Mutating a nanobody against a four helix bundle protein

The surface covered by this nanobody lay across two helices of a four helix bundle protein from Bacteroidota, along with a short loop near the protein's N terminus. It mixed aliphatic and aromatic side chains with lysines and acidic residues. All structures and outcomes described here were computed by a prediction model, not measured, and real binding may differ.

Target sequence: MKPNIISEKSVAFAINMIKVYQSIVKAHNEYILSKQFLRSSTAIGALVKEAEHAQSTPDFIHKMHIALKEANETEYWLLLLNKGGYLSDEEHTIYTQDASELIRILASIVKTTKLNLKDAKK

Starting nanobody: QVQLVESGGGLVQAGGSLTLSCVASGRTDSIANMGWFRQAPGKEREFVAAITLSDGSTNYADSVKGRFTISRDDAKNTVYLQMNSLKPEETAVYYCAARAFNFVGYGADFFDYWGQGTQVTVSS

Predicted structure:
């Protein structure tokens, strides 16, 4: 099995975001925005895992696009949690940078996969 | 898959110095932060120092500030812990640790990869 950086990093991200969720709940009793945040942040890795069994290259691209959507949504929730006073400015900065890294990796995978598909159709 | 291997542990007199090394191998391009923890007998593993690989910024436990220095050699995928003015209570197994993302907090639970540890013994 080939090493897969997106698979490894999306799991590490999800584990960290679970801990962020738990901290928010414990400190603030906030369950509405933080649950949306938890859902989107953990969905990234779930979709990456689902893409490992894609039926076709277009299906793989579709699943990775959905993972990218979840990563963008996670940035939105991090902004709202910060503006709502549930995350510090430092926490917001660091976790948004982490989400942005996943976005860049996912976007690169989609771009490269589309290019390889086009090249294979010579 | 990241592998971490520590070296440089040993016996040193109180007030002395020791340098620990940690060599990372495998998927080292997936690591954002590396650091050191220690565990004395009968105690919990505690944070010592960490370095952020993208910008070289460092963080230290209060108990070691000014005496310990974490640094790195990018060419060798190696992180160093220079320990000066060592105290007997710093006798512990020292562990190298790494994580895929930065995080606000340096608890052991936030580190994804661990070495097997190297013993440091500080005699009085």
């Amino acid at each position: 099995m080939k090493p897969n950086i997106i698979s490894e990093k999306s799991v590490a991200f999800a584990i960290n975001m679970i801990k962020v969720y738990q901290s928010i709940v414990k400190a603030h009793n906030e369950y509405i925005l933080s649950k949306q945040f938890l859902r989107s942040s953990t969905a990234i890795g779930a979709l990456v895992k689902e893409a490992e069994h894609a039926q076709s290259t277009p299906d793989f691209i579709h699943k990775m696009h959905i993972a990218l959507k979840e990563a963008n949504e996670t940035e939105y929730w991090l902004l709202l949690l910060n503006k709502g006073g549930y995350l510090s400015d430092e926490e917001h900065t660091i976790y948004t940078q982490d989400a942005s890294e996943l976005i860049r990796i996912l976007a690169s995978i989609v771009k490269t996969t589309k290019l390889n598909l086009k090249d294979a159709k010579k | 898959q990241v592998q971490l291997v520590e070296s440089g542990g040993g016996l040193v007199q109180a007030g002395g110095s020791l340098t620990l090394s940690c060599v990372a191998s495998g998927r080292t391009d997936s690591i954002a932060n590396m650091g050191w923890f220690r565990q004395a007998p009968g105690k919990e593993r505690e944070f010592v120092a960490a370095i952020t690989l993208s910008d070289g910024s460092t963080n230290y436990a209060d108990s070691v500030k000014g005496r310990f220095t974490i640094s790195r050699d990018d060419a060798k995928n190696t992180v160093y812990l220079q320990m000066n003015s060592l105290k007997p209570e710093e006798t512990a197994v020292y562990y190298c640790a790494a994580r895929a993302f930065n995080f606000v907090g340096y608890g052991a639970d936030f580190f994804d990869y661990w070495g097997q540890g190297t013993q440091v013994t500080v005699s009085s």

Residues are numbered sequentially along each chain, not by an antibody scheme. In the starting model, the binder's CDR1 sat by target Ile5 and Lys9, while CDR3 spanned target Lys9 to Val20 on one helix and Glu90 to Leu102 on the other. Each trial mutated the baseline, meaning the best design up to that point.

Trial 1. In CDR3, Phe101 was changed to His and Val104 to Ile. Phe101 had lain between the helices against target Lys9, Ala12, Phe13, Asp98, Glu101 and Leu102, and Val104 against target Glu90, Glu91, Ile94 and Tyr95. When these mutations were applied, predicted binding went down sharply. The model could not place the variant reliably. A smaller, more polar ring may have suited the site poorly, but the bulkier isoleucine could also have contributed.

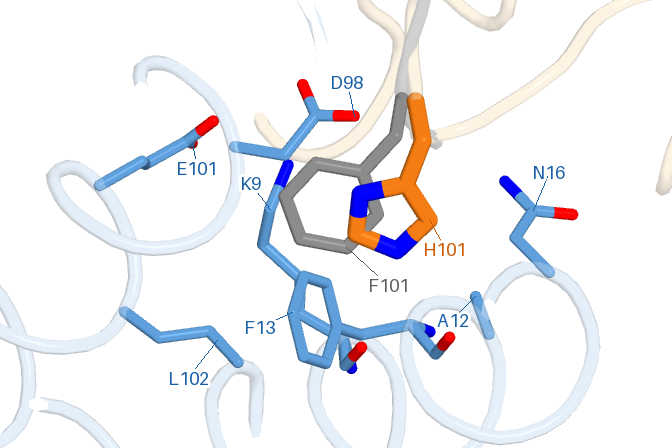
Phe101 to His, overlaid on the baseline pose, with the old side chain gray, the new one orange and target residues, including Lys9, Phe13 and Leu102, blue. In every panel, a dashed line is a polar contact in that particular model; the description keeps to bonds found in a majority of the models.

Trial 2. Binder Phe101 and Phe103 were both changed to Tyr. The first had bridged the helices, and the second had rested on target Asn16, Val20 and Tyr95. With both tyrosines in place, expected binding fell steeply, and no dependable complex emerged. Each mutation added only a hydroxyl, suggesting that at least one site lacked the room or a hydrogen-bond partner for it.

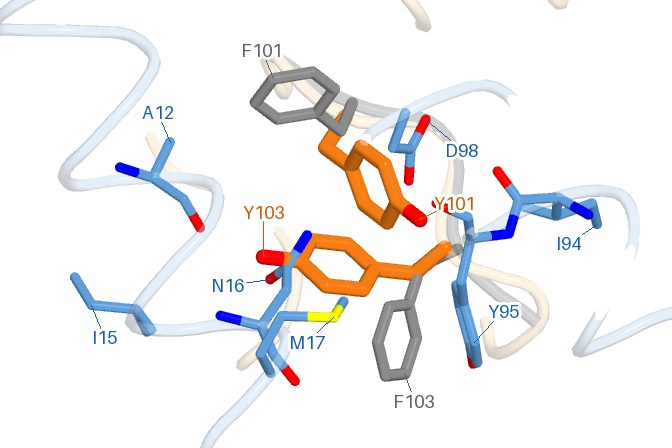
Phe101 to Tyr and Phe103 to Tyr, overlaid on the baseline pose near target Ala12, Asn16, Tyr95 and Asp98.

Trial 3. In CDR1, Arg27 was changed to Trp and Ser30 to Thr. Arg27 had grazed target Pro3, Ile5 and Glu8, while Ser30 had touched Ile5 and made a backbone hydrogen bond to Lys9. In this binder, the pair did not appreciably alter modelled binding, and neither was kept. Trp27 lay against target Pro3, Asn4, Ile5 and Glu8, and Thr30 kept the serine's contacts while also leaning on Lys9. Binder Tyr113 gained a hydrogen bond to target Glu8. Extra contact at this edge of the site apparently counted for little.

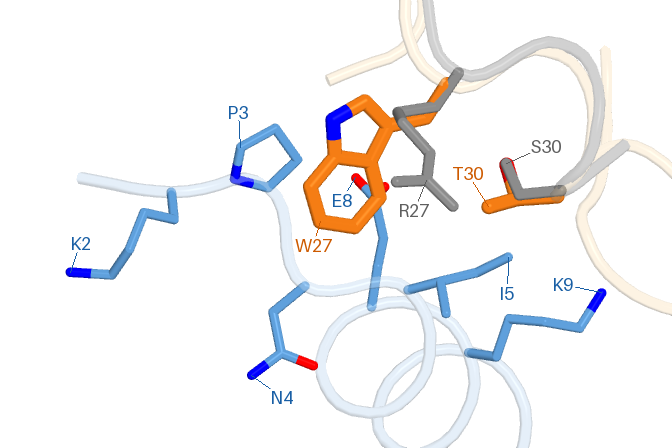
Arg27 to Trp and Ser30 to Thr beside target Pro3, Asn4, Ile5, Glu8 and Lys9.

Trial 4. Binder Ser30 was changed to Gly, removing the side chain next to target Ile5. The computed effect on binding was essentially null, so the serine stayed. Gly30 lost the Ile5 contact but held the backbone hydrogen bond to target Lys9, and binder Arg27 settled against Ile5. A bond made through the backbone could explain why serine, threonine and glycine were all tolerated.

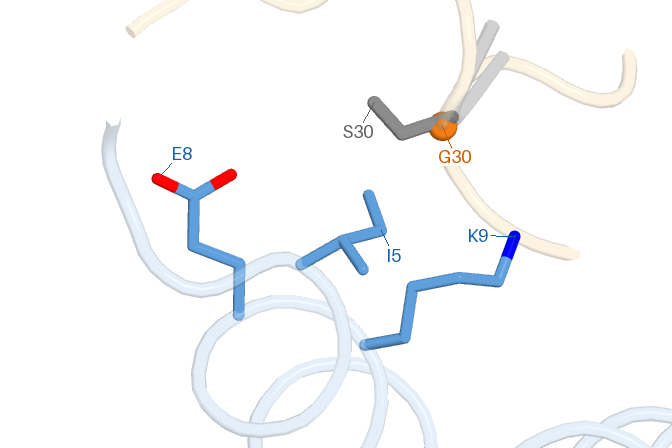
Ser30 to Gly near target Ile5, Glu8 and Lys9.

Trial 5. Asp112 in CDR3, which had only brushed target Ala12, was changed to Ile. Once this mutation was applied, predicted binding went far down, with no trustworthy placement of the binder. So faint a contact did not explain the loss. A branched, nonpolar residue may have disturbed the base of the loop.

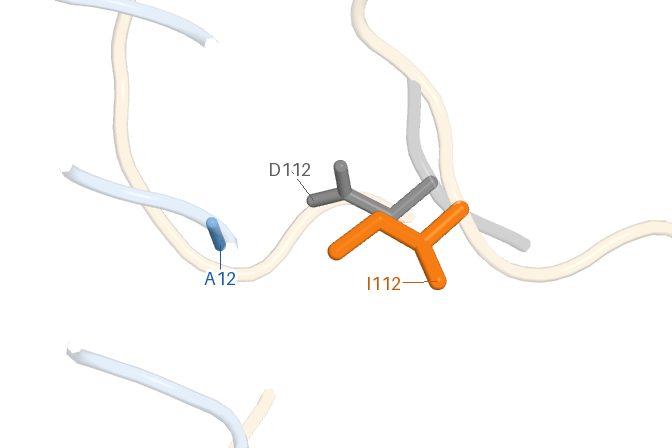
Asp112 to Ile near target Ala12.

Trial 6. In CDR3, Phe110 was changed to Leu and Asp112 to Asn. Phe110 had pressed against target Lys19, and Asp112 had been just within reach of Ala12. With the pair in place, predicted binding rose, and this design became the baseline. Leu110 only skimmed Lys19, Asn112 made no lasting target contact, and binder Gln1 lost its backbone hydrogen bond to target Glu8. The contacts therefore did not account for the gain. A better loop shape or the removal of a negative charge might have helped, but neither mutation was tested alone.

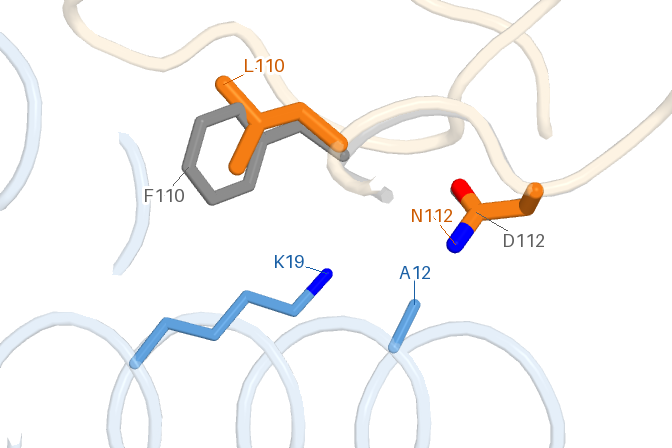
Phe110 to Leu and Asp112 to Asn with target Ala12 and Lys19.

Trial 7. Binder Phe101 was changed to Ile and Asp109 to Arg. Phe101 had contacted target Lys9, Ala12, Phe13, Asp98 and Leu102, and Asp109 had made a backbone hydrogen bond to Lys19. In this binder, the mutations greatly reduced expected binding. The nanobody docked differently, with Ile101 against target Lys19 and Arg109 in a salt bridge with target Asp98. Losing the ring, reversing a charge near Lys19, or both may have undone the original arrangement.

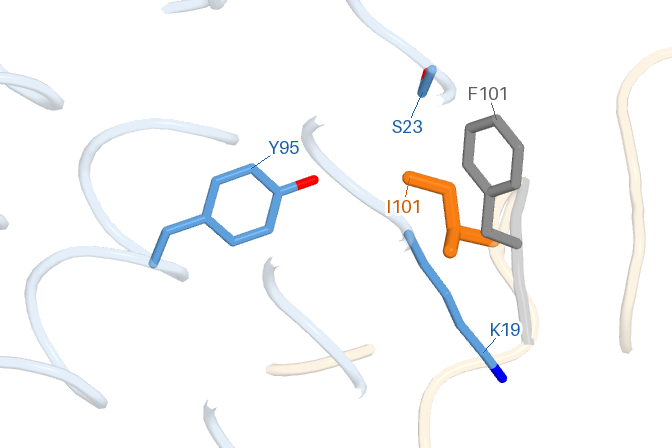
Phe101 to Ile near target Lys19, Ser23 and Tyr95, with the baseline binder overlaid on the variant's pose.

Trial 8. Gly105 in CDR3, which had no consistent contact with the target, was changed to Arg. The computed effect on binding was strongly unfavorable, and the binder's position became uncertain. No lost contact explained this. Glycine permits unusual backbone angles and arginine adds bulk and charge, so the change may have unsettled the loop in this particular sequence.

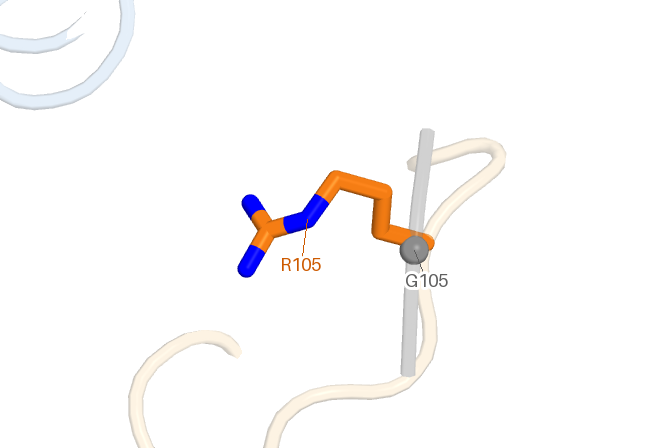
Gly105 to Arg, overlaid on the baseline pose, with no target residue near enough to draw.

Trial 9. Binder Ala100 was changed to Phe and Val104 to Ala. Ala100 had formed a backbone hydrogen bond to target Lys9, and Val104 had sat against Glu90, Glu91 and Tyr95. When both were applied, modelled binding went down heavily, leaving no reliable structure to inspect. The ring may have been too bulky, or the alanine too small to replace the valine's packing.

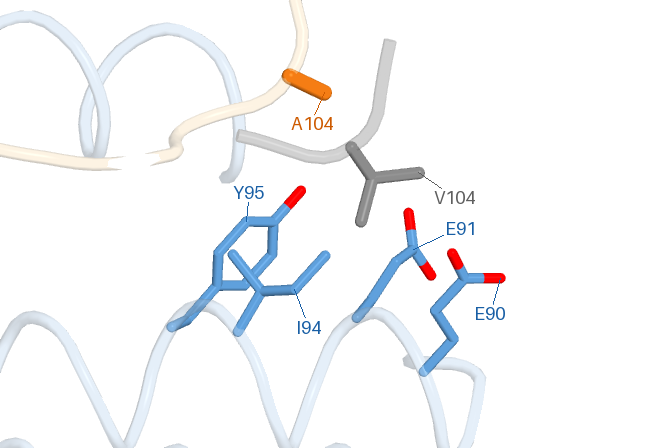
Val104 to Ala beside target Glu90, Glu91, Ile94 and Tyr95.

Trial 10. Binder Arg27 was changed to Glu and Ala100 to Trp. In this baseline, Arg27 had lain along target Pro3, Asn4, Ile5 and Glu8 and hydrogen-bonded to the Pro3 backbone, while Ala100 had its backbone bond to Lys9. With these mutations in place, predicted binding fell sharply, and the model found no convincing complex. Glu27 may have been repelled by target Glu8, or the large indole may have crowded the helix.

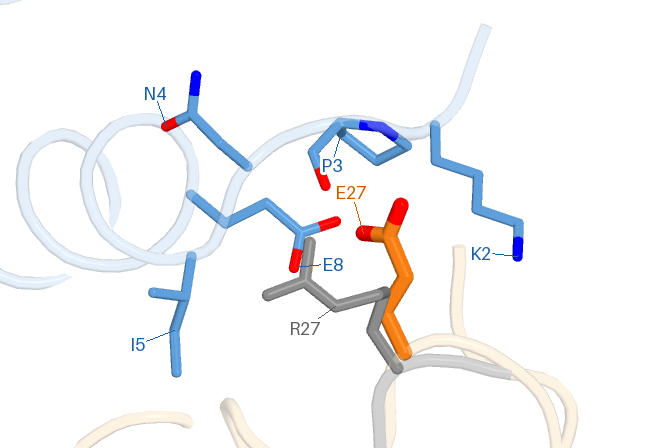
Arg27 to Glu, overlaid on the baseline pose near target Pro3, Asn4, Ile5 and Glu8.

Trial 11. Binder Val104, next to target Glu90, Glu91 and Tyr95, was changed to Lys. In this binder, the mutation severely reduced expected binding, and no new contacts could be assigned with confidence. Nearby glutamates might seem to invite a lysine, but the valine probably used their carbon stems and the tyrosine ring as a nonpolar seat, which a long, charged side chain would fit poorly.

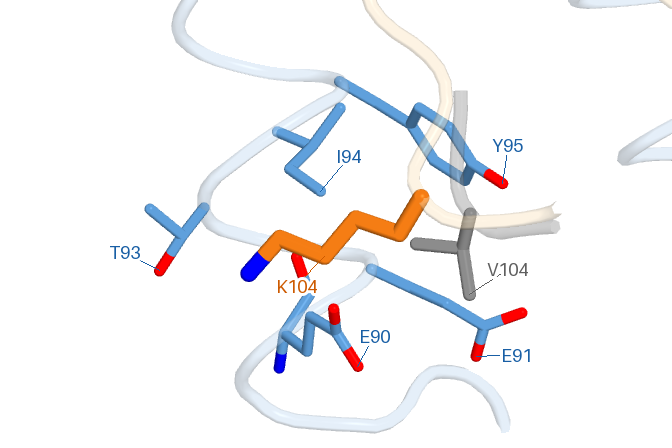
Val104 to Lys, overlaid on the baseline pose near target Glu90, Glu91, Ile94 and Tyr95.

Trial 12. Asp29 in CDR1 was changed to Ser, and Gly105 in CDR3 to Arg. Asp29 had lightly touched target Ile5, and Gly105 had no regular partner. The computed effect on binding was favorable, and both mutations joined the baseline. Ser29 still only grazed Ile5, and Arg105 just reached target Lys19, so direct contacts explained little. Gly105 to Arg alone had fared badly on the same baseline in trial 8, so Asp29 to Ser made the difference, perhaps through charge or loop shape. Whether the arginine helped alongside it remained unknown.

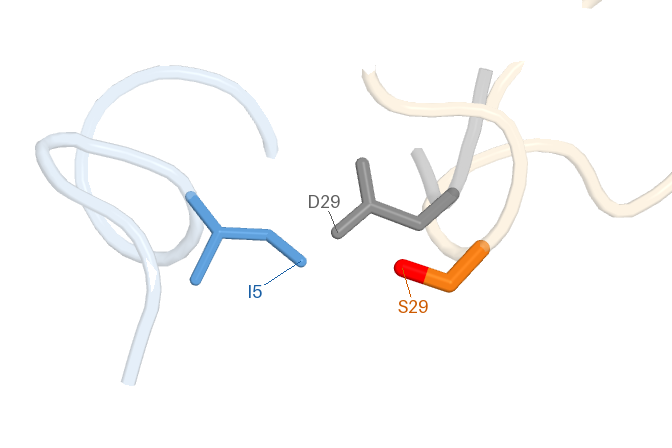
Asp29 to Ser beside target Ile5.

Trial 13. Binder Phe101 was changed to Tyr, this time alone. Its ring had been nestled among target Lys9, Ala12, Phe13, Asp98 and Leu102. When the mutation was applied, predicted binding went down steeply, and the nanobody had no well-defined position. A single hydroxyl was enough, which suggested a snug, largely nonpolar site.

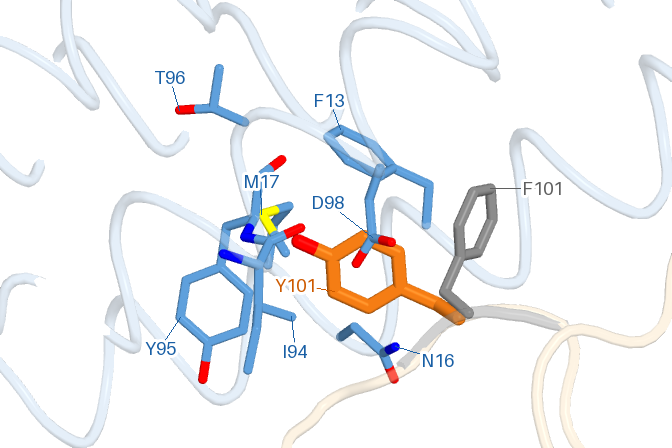
Phe101 to Tyr, overlaid on the baseline pose near target Phe13, Asn16, Tyr95 and Asp98.

Trial 14. Binder Phe103, which had rested on target Asn16, Val20 and Tyr95, was changed to Tyr by itself. With this tyrosine in place, modelled binding fell far below the baseline, and no credible docking resulted. The hydroxyl probably clashed or was buried without a partner. Each half of trial 2 had thus been harmful separately in the predictions.

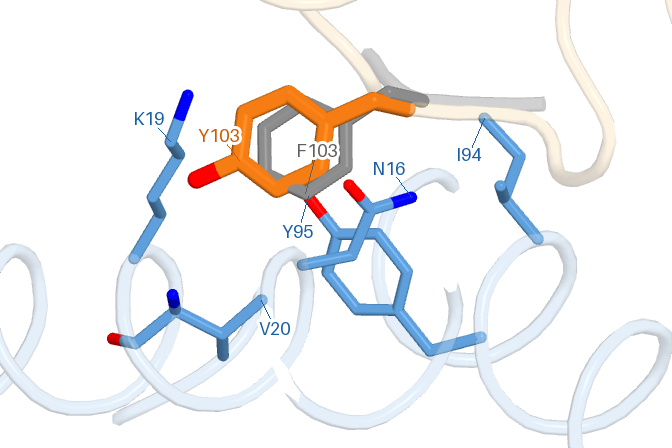
Phe103 to Tyr among target Asn16, Lys19, Val20, Ile94 and Tyr95.

Trial 15. Binder Phe103 was changed to Val, putting a smaller nonpolar group where the ring had met target Asn16, Val20 and Tyr95. In this binder, the mutation greatly reduced predicted binding, and the geometry of the complex was left in doubt. Valine was probably too short to reach both helices. Together with trial 14, this suggested that size and nonpolar character both mattered here.

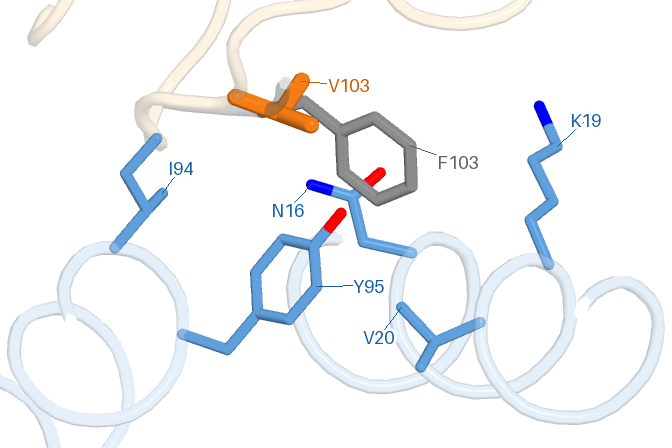
Phe103 to Val, overlaid on the baseline pose near target Asn16, Val20 and Tyr95.

Trial 16. Binder Ala100, whose contact had been a backbone hydrogen bond to target Lys9, was changed to Leu. The expected effect on binding was favorable, and the mutation was kept. Leu100 preserved that bond and added packing against target Glu8, Lys9 and Ala12, probably filling space that alanine had left open. The rigid rings tried here in trials 9 and 10 may have fitted less well, although each came with a second mutation.

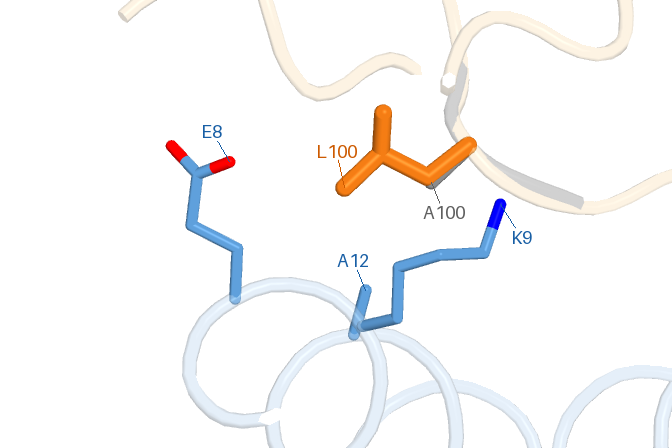
Ala100 to Leu against target Glu8, Lys9 and Ala12.

The design from trial 16 was the best overall, carrying Asp29 to Ser, Ala100 to Leu, Gly105 to Arg, Phe110 to Leu and Asp112 to Asn. It was predicted to bind far better than the starting nanobody, and its interface was modelled with confidence.

Final nanobody: QVQLVESGGGLVQAGGSLTLSCVASGRTSSIANMGWFRQAPGKEREFVAAITLSDGSTNYADSVKGRFTISRDDAKNTVYLQMNSLKPEETAVYYCAARLFNFVRYGADLFNYWGQGTQVTVSS

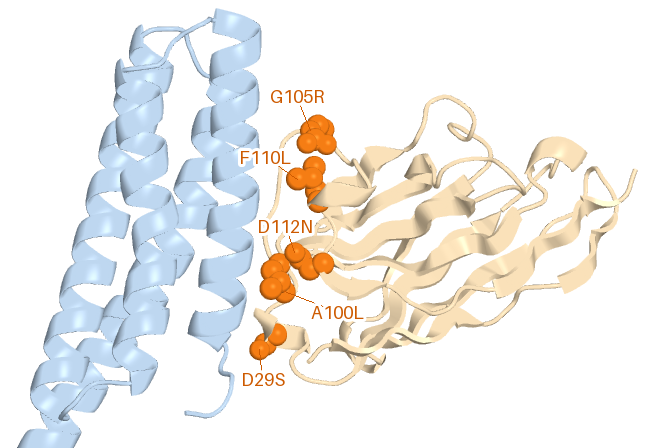
The whole final complex, with the target pale blue, the binder pale orange and the side chains that differ from the start as orange spheres.

Against this target, the predictions favored a run of nonpolar CDR3 side chains across both helices. These were leucine at binder position 100 against target Glu8, Lys9 and Ala12, phenylalanine at 101 by Phe13 and Leu102, phenylalanine at 103 between Val20 and Tyr95, and a compact valine at 104 by Glu90, Glu91 and Tyr95. Polar contacts surrounded them in the final model. Binder Ser30, Asn102 and Asp109 made backbone hydrogen bonds to target Lys9, Asp98 and Lys19, respectively, and salt bridges joined binder Arg27 to target Glu8 and binder Asp109 to target Lys19.

The predictions also favored two paired changes that each replaced a peripheral binder aspartate, at 29 or 112, with a neutral polar residue, whereas extra CDR1 packing brought no clear gain. They argued against tyrosine at 101 or 103, valine at 103, lysine at 104, isoleucine at 112, and arginine at 105 without the accompanying serine at 29.